Side-chain replacements in a minibinder against an iron-sulfur cluster biosynthesis protein

A phenylalanine on an exposed β-strand marked the site on the target, an iron-sulfur cluster biosynthesis protein from Actinomycetota.

Target sequence: MTLTLTENATNVVKTIVEQNPGTETGGLRIDGADRGPTDFALSLVPEPLEADTVVEEGGARVFLEPTAAQVLDDKVLDAQVEQDGSVRFAIGVQEA

Starting 93-residue minibinder: SSLSSGEWSIFDVYKFKDKNGNQLVLIVPAYSGEGYHYPEIEEFEEEVLEKALKRIEEFIKENYDELDEESKKELLELYEKYKKALEEKRRRR

Predicted starting complex, target first:
Amino acid sequence: MTLTLTENATNVVKTIVEQNPGTETGGLRIDGADRGPTDFALSLVPEPLEADTVVEEGGARVFLEPTAAQVLDDKVLDAQVEQDGSVRFAIGVQEA
Amino acid sequence: SSLSSGEWSIFDVYKFKDKNGNQLVLIVPAYSGEGYHYPEIEEFEEEVLEKALKRIEEFIKENYDELDEESKKELLELYEKYKKALEEKRRRR
Repeated sequence: MTLTLTENATNVVKTIVEQNPGTETGGLRIDGADRGPTDFALSLVPEPLEADTVVEEGGARVFLEPTAAQVLDDKVLDAQVEQDGSVRFAIGVQEA
Repeated sequence: SSLSSGEWSIFDVYKFKDKNGNQLVLIVPAYSGEGYHYPEIEEFEEEVLEKALKRIEEFIKENYDELDEESKKELLELYEKYKKALEEKRRRR
């Protein structure tokens, strides 16, 4: 099983990547080289690194550093857009 | 189906523009713990604020000079907001 994106996360990632330079190969990168789930680093990058796992869903691209790929294989990425237009990402458990 | 309870990590997304109009994005931690909810900055734990502030400082070092003037102001306001929140958390300790 791999990281699952909700419909909201797919739409948000696609939108913010399209507004960034290098949109043809860019995506949201999740780096888990630090310990534990609270230590993920998220960033927009113009392309995946060589060892990244690429998750592509509905036009959204998410790149998982090898540790993140392993830790997140049963998790979900969700996103919320607040009333003021601000964005939040959430990573957590997926209900079976 | 709904998402279940359990451990969640929440991240805030901040958008800025450089002098050419290109978007730059800063993403920082906000919460990690039981339950799926979106806390306000006054609720962030000290450790989370420290990590977020470090990310903001790195973003300033790497990108500040190339940001447009509005984004420079917004980034400095964000930095001060997180600094104030951390100071308040430490005072209440």

That phenylalanine, target F89, formed a hydrophobic patch with F40, L42 and I91. The binder's first strand paired with the target strand through backbone hydrogen bonds to V87, F89 and I91. All structures were predicted, and each effect was derived by comparing modelled interfaces, with nothing measured. Below, replaced residues belong to the binder and their contact partners to the target.

(1) V25A/Y38F shortened a valine lying against target L44 and removed the hydroxyl from a tyrosine against Q80 and R88. Predicted affinity was about unchanged, and the starting design was retained. Both new residues kept those contacts, and F38 added target A90. Binder Q23 lost its hydrogen bonds to target I16 and N20, suggesting that they contributed little.

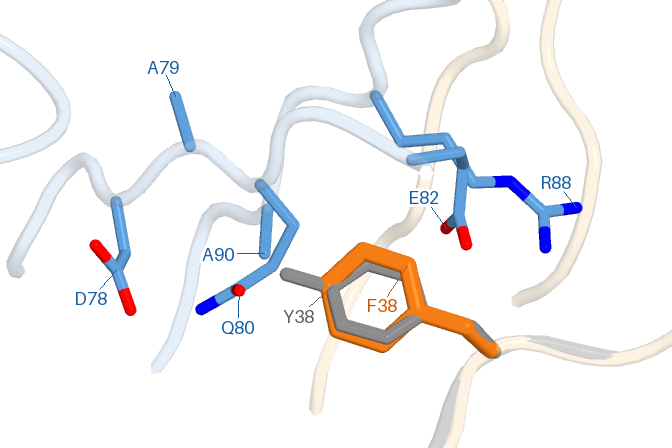
Y38F near target Q80, R88 and A90, with the old side chain gray, the new one orange and target residues blue. Throughout, dashed lines are the polar contacts of just the one model drawn; the discussion ignores those that don't recur across predictions.

(2) V25P/S32Y/Y38F altered the same two positions and a serine that grazed target T38. Expected binding was similar to that of the start. P25 still met target L44, F38 kept its partners, and Y32 rested on T38, an added contact that apparently offered little here.

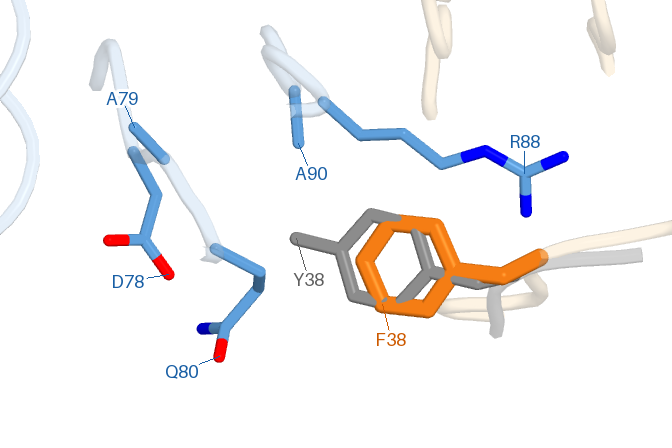
Y38F beside target Q80, R88 and A90.

(3) V13I/K15L/Q23V replaced residues touching target V87 and F89 (V13), I16 (K15), and I16, Q19 and N20 (Q23). Predicted affinity was much lower. I13 kept its strand pairing, but neither L15 nor V23 reached target I16. Losing that helix contact or crowding position 13 may have been responsible.

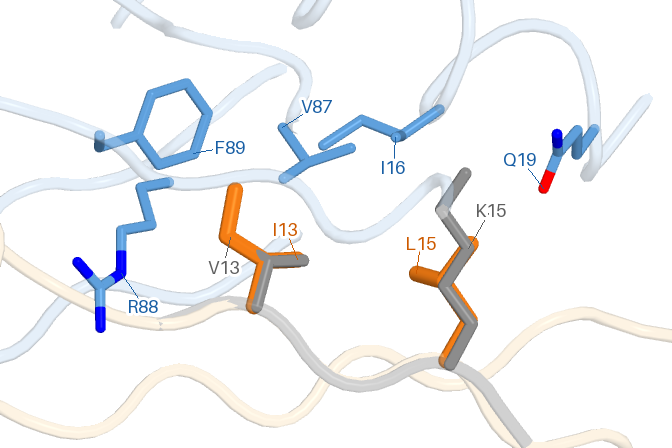
V13I/K15L with target I16, Q19, V87 and F89.

(4) In L3F/S9L/F11V, the old leucine had grazed target D78, the serine had paired with I91, and the phenylalanine had touched the whole hydrophobic patch. The variant was expected to be a much weaker binder. F3 reached target T6 and V76, and L9 reached F40, but V11 retained only F89. Valine was probably too short to span the patch.

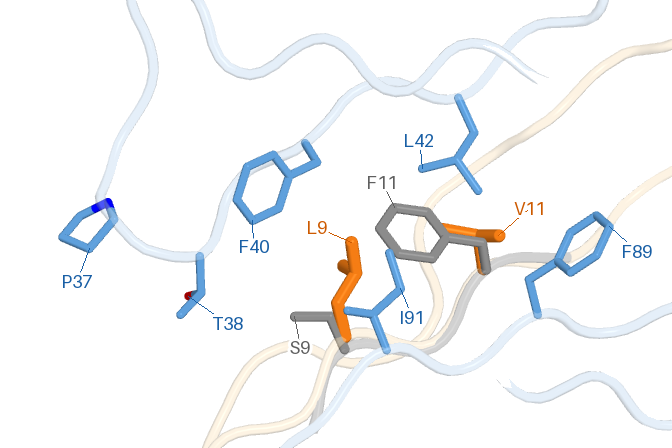
S9L/F11V with target F40, L42, F89 and I91.

(5) W8Y/V13F/V25Y changed residues resting on target A90 to G92, on V87 and F89, and on L44, respectively. Lower predicted affinity followed. F13 and Y25 found additional partners, but Y8 kept only target G92, and the binder's F11 ring left F89 and I91. The added bulk may have displaced that ring.

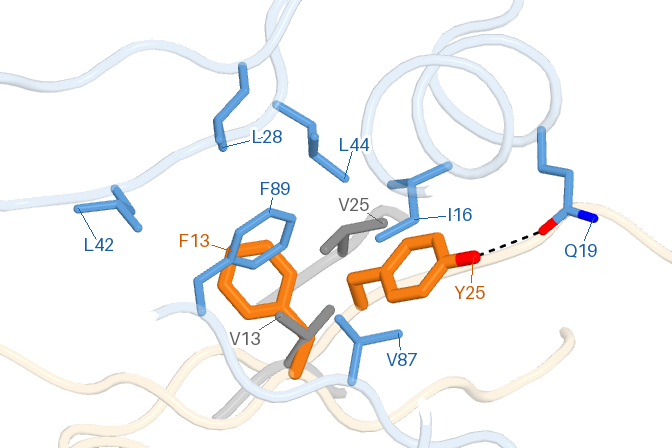
V13F/V25Y among target I16, L28, L42 and L44.

(6) D12Y/Q23D/I27S replaced the salt-bridge partner of target R88, the glutamine bonded to I16 and N20, and an isoleucine against L42 and S43. A weaker binder was predicted. Y12 hydrogen-bonded to target R88 and S27 to the L42 backbone, while binder F11 lost its packing against L42, F89 and I91. The new polar bonds probably could not compensate for the lost charge pair and hydrophobic contact.

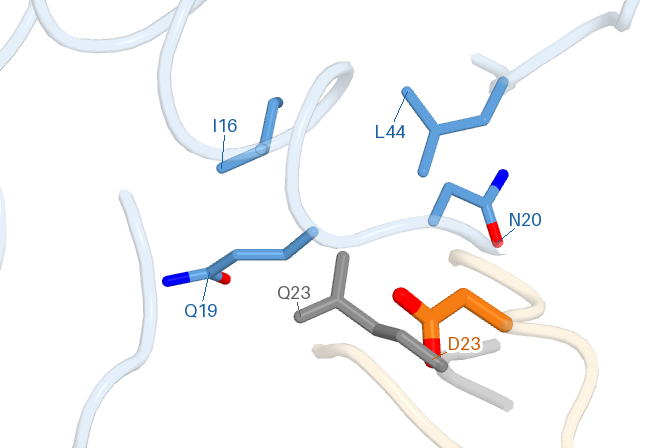
Q23D near target I16, Q19 and N20.

(7) D12N/K15R/I27S changed the partners of target R88, of I16, and of L42 and S43. Predicted affinity was lower than at the start. All three new residues made hydrogen bonds, yet the salt bridge disappeared and binder F11 lost the same contacts as in variant 6. The shared I27S suggested that isoleucine supported the ring, although both variants also lacked D12.

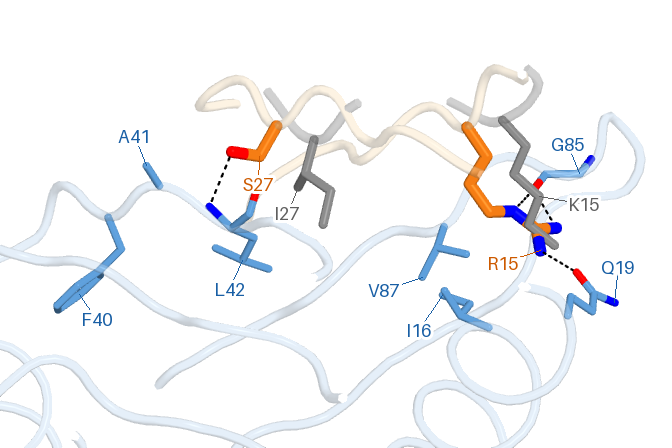
K15R/I27S with target I16, Q19, L42 and G85.

(8) S9N/F11L replaced the serine paired with target I91 and the ring covering the hydrophobic patch. Predicted affinity fell sharply. N9 touched target T38 and F40, but the L11 side chain reached only L42. Backbone pairing survived at both positions, so the missing ring was the likelier cause.

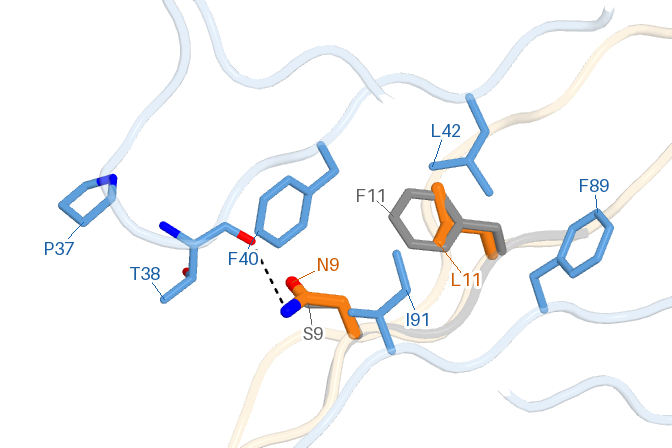
S9N/F11L with target T38, F40, L42 and F89.

(9) L3I/F11D/Q23D altered the leucine near target D78, the ring on the patch and the glutamine beside N20. This design was expected to be a far weaker binder. I3 settled against target D78 and D23 against Q19, while the D11 side chain met only L42. A carboxylate among hydrophobic residues probably carried a large cost for shedding water.

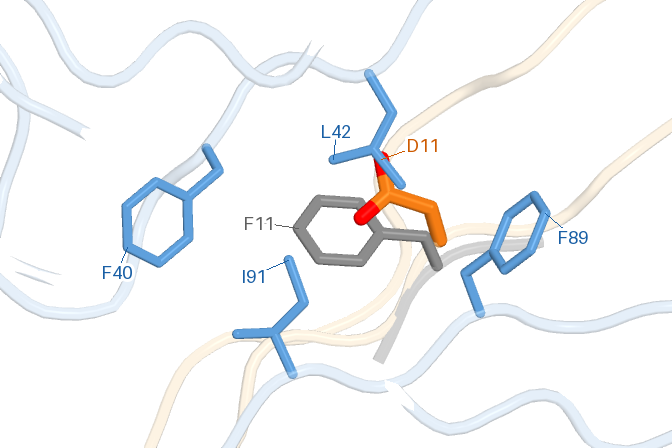
F11D facing target F40, L42, F89 and I91.

(10) I10M/P39W exchanged an isoleucine against target A90 and a loop proline whose backbone bonded to R88. Predicted affinity hardly moved, leaving the start as the best design so far. M10 and W39 reproduced those contacts, suggesting that neither depended on the particular side chain.

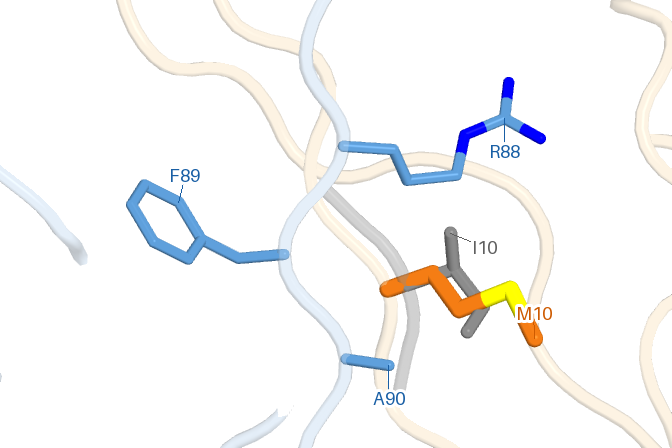
I10M beside target R88, F89 and A90.

(11) S2P/S9L/S32Y replaced three serines: S2 had no persistent partner, S9 paired with target I91, and S32 grazed T38. Predicted affinity was higher, and this became the best design so far. All three new side chains met target P37, with P2 and L9 also covering F40 and P2 reaching V71. Binder S1 and L3 engaged target K75. Burial of this additional nonpolar surface probably helped, although no single replacement could be credited.

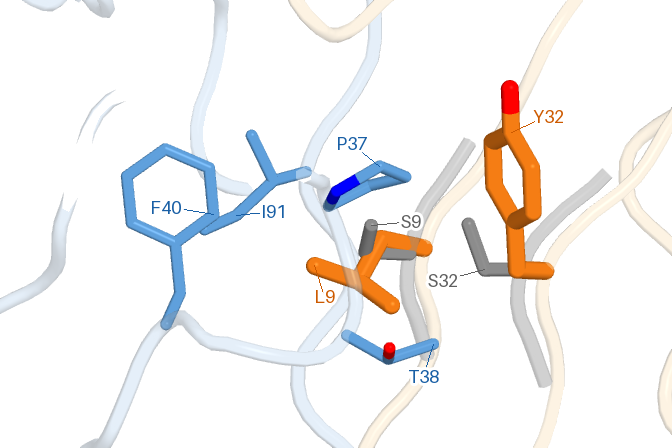
S9L/S32Y with target P37, T38, F40 and I91.

(12) S4I/L9F/R55V, made on variant 11, changed a serine near target V93, the leucine on P37 and F40, and a helix arginine against A41. The result was expected to be a weaker binder. I4 reached target E95 and F9 met T38, F40 and I91, but V55 had no lasting partner. Binder P2 left target P37 and F40, perhaps displaced by the larger ring.

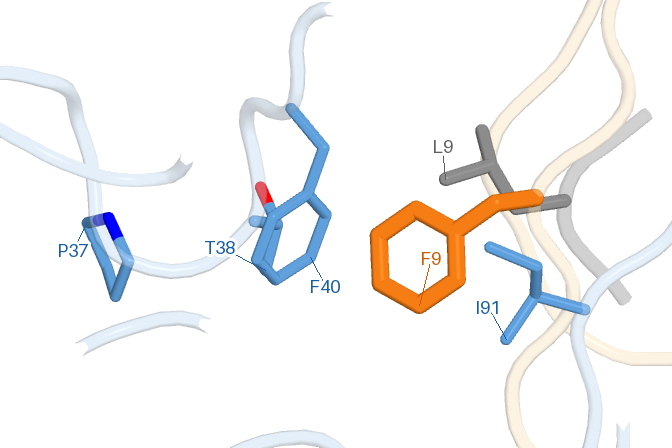
L9F among target P37, T38, F40 and I91.

(13) E7D/I27L made conservative replacements of a glutamate skimming target I91 to V93 and an isoleucine then touching L42 and F89. Predicted affinity was far lower than for variant 11. L27 kept both partners and added S43, while D7 remained peripheral. Binder S1 lost target K75 and P2 lost P37 and F40, but the local contacts did not explain so large an effect.

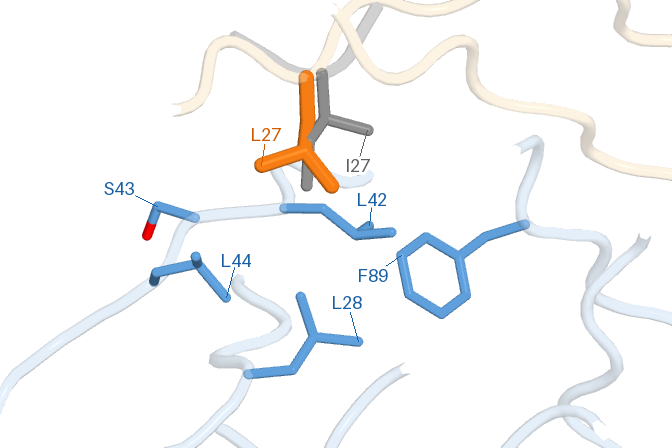
I27L near target L42, S43 and F89.

(14) L3F/L9M/V25A replaced residues against target K75 and I91, P37 and F40, and I16 and L44, respectively. Weaker binding was predicted. F3 made only glancing contacts, M9 exchanged target P37 for T38 and I91, and A25 kept only L44. Binder S1 and P2 lost target K75 and F40, respectively, suggesting a loosened N-terminus.

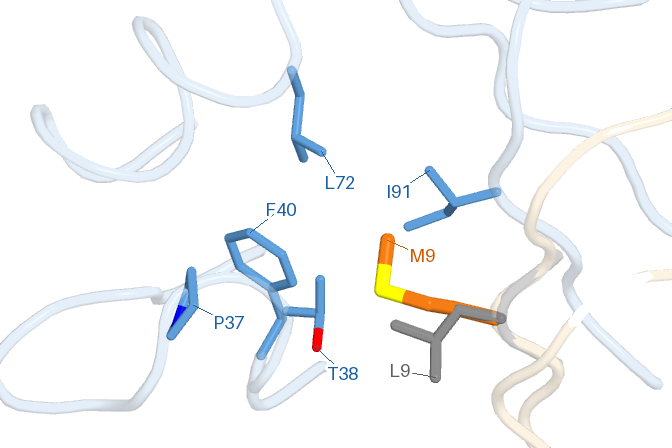
L9M with target P37, T38, F40 and I91.

(15) I10V/F11V/K51R changed the partners of target R88 and A90 (I10), of L42, F89 and I91 (F11), and of T38 and D39 (K51). Modelled affinity was much lower. R51 preserved the salt bridge to target D39, but V10 lost A90, V11 lost I91, and binder P2 left P37 and F40. As in variant 4, removal of the ring was the likeliest cause.

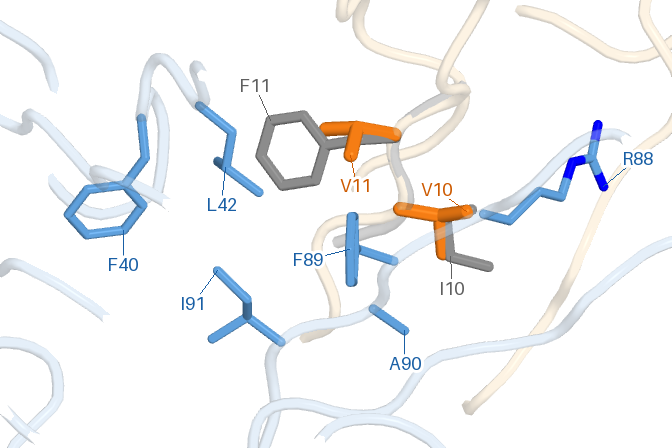
I10V/F11V along target R88, F89, A90 and I91.

(16) E7R/L9M/V25L altered the glutamate skimming target I91 to V93, the leucine on P37 and F40, and the valine on I16 and L44. Expected affinity was lower, and variant 11 remained the best design so far. R7 and L25 kept the same partners, while M9 shifted as in variant 14. Binder S1 and P2 again lost target K75 and F40, which may explain the decline.

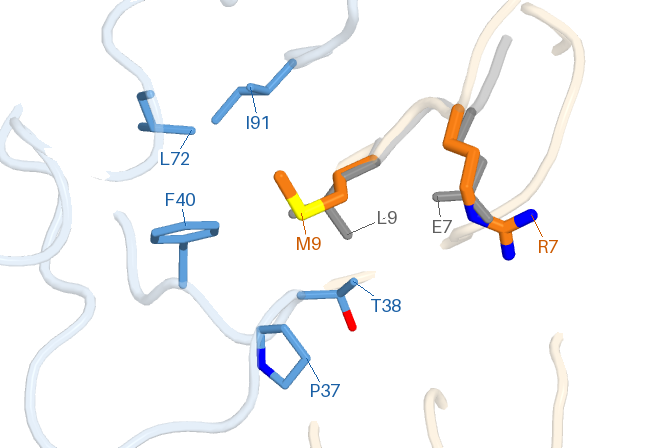
E7R/L9M with target P37, T38, F40 and I91.

(17) S5P/Y38L replaced two loop residues, one grazing target V93 and the other lying against R88. The variant was expected to be a stronger binder, and both replacements were carried forward. P5 met target E95, while L38 stayed against R88 and bonded to it through the backbone. Binder G6 formed a backbone hydrogen bond with target V93, which W8 also touched. Proline may have ordered the loop and extended the strand pairing, although it was not tested alone.

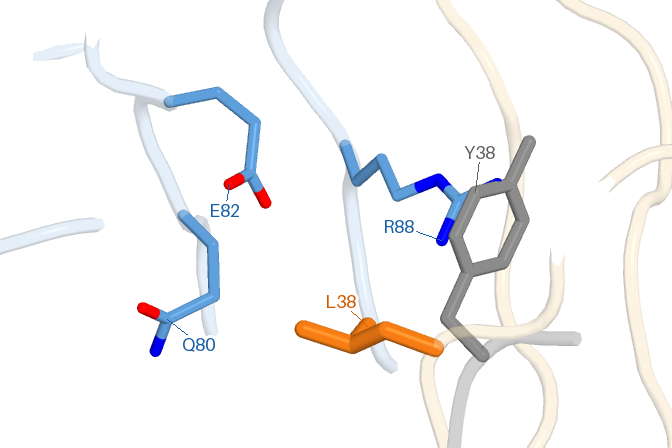
Y38L beside target Q80, E82 and R88.

(18) L9A/L38G, made on variant 17, trimmed the leucines touching target P37 and F40, and R88, respectively. Predicted affinity stayed about level, and neither replacement was kept. Both positions lost their side-chain contacts but retained their backbone hydrogen bonds, and binder L3 moved onto target P37. Neither leucine therefore appeared essential in this background.

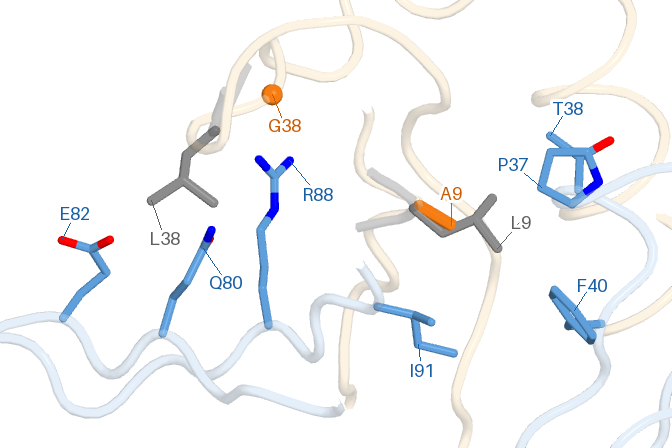
L9A/L38G with target P37, F40, R88 and I91.

(19) F11M/Q23L/I27W changed the ring on the hydrophobic patch, the glutamine bonded to target I16 and N20, and the isoleucine on L42. Relative to variant 17, predicted affinity was lower. The M11 side chain touched only target I91, whereas W27 covered F40, A41 and L42, and L23 met I16, N20 and L44. Tryptophan may have partly filled the space left by phenylalanine.

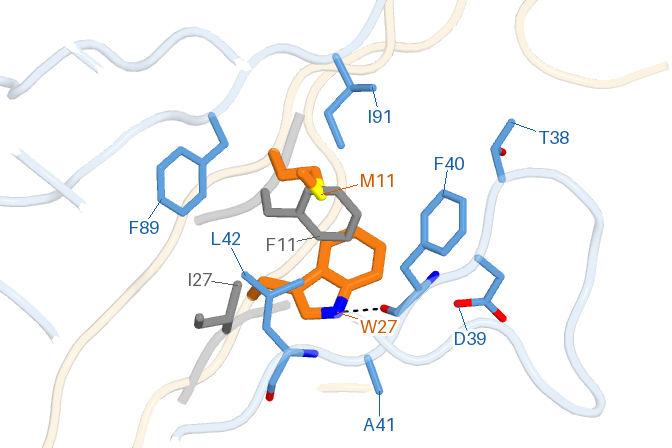
F11M/I27W with target F40, A41, L42, F89 and I91.

The best design overall was variant 17, carrying S2P/S5P/S9L/S32Y/Y38L. Its interface was modelled with confidence, and its predicted affinity was much higher than that of the start.

Final sequence: SPLSPGEWLIFDVYKFKDKNGNQLVLIVPAYYGEGYHLPEIEEFEEEVLEKALKRIEEFIKENYDELDEESKKELLELYEKYKKALEEKRRRR

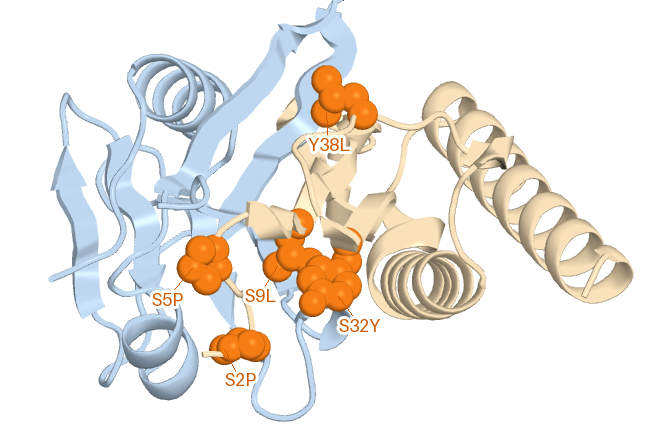
The final complex, with the target pale blue, the binder pale orange and side chains that differ from the start as orange spheres.

The predictions favored a binder strand paired with target V87 through V93, with phenylalanine at binder position 11 spanning target F40, L42, F89 and I91. Every variant with valine, leucine, methionine or aspartate there had lower predicted affinity. Retaining binder W8, V13, I27 and the D12 salt bridge to target R88 was also favored, although each was replaced only alongside other residues.

The predicted gains came with prolines at binder positions 2 and 5, which accompanied coverage of target P37 and F40 and longer strand pairing. Binder position 9 accommodated leucine or alanine, whereas phenylalanine and methionine appeared only in variants predicted to be weaker. Positions 10, 25, 38 and 39 tolerated some change. Overall, the models disfavored loosening the binder's N-terminus or trading hydrophobic packing around target F89 for peripheral hydrogen bonds.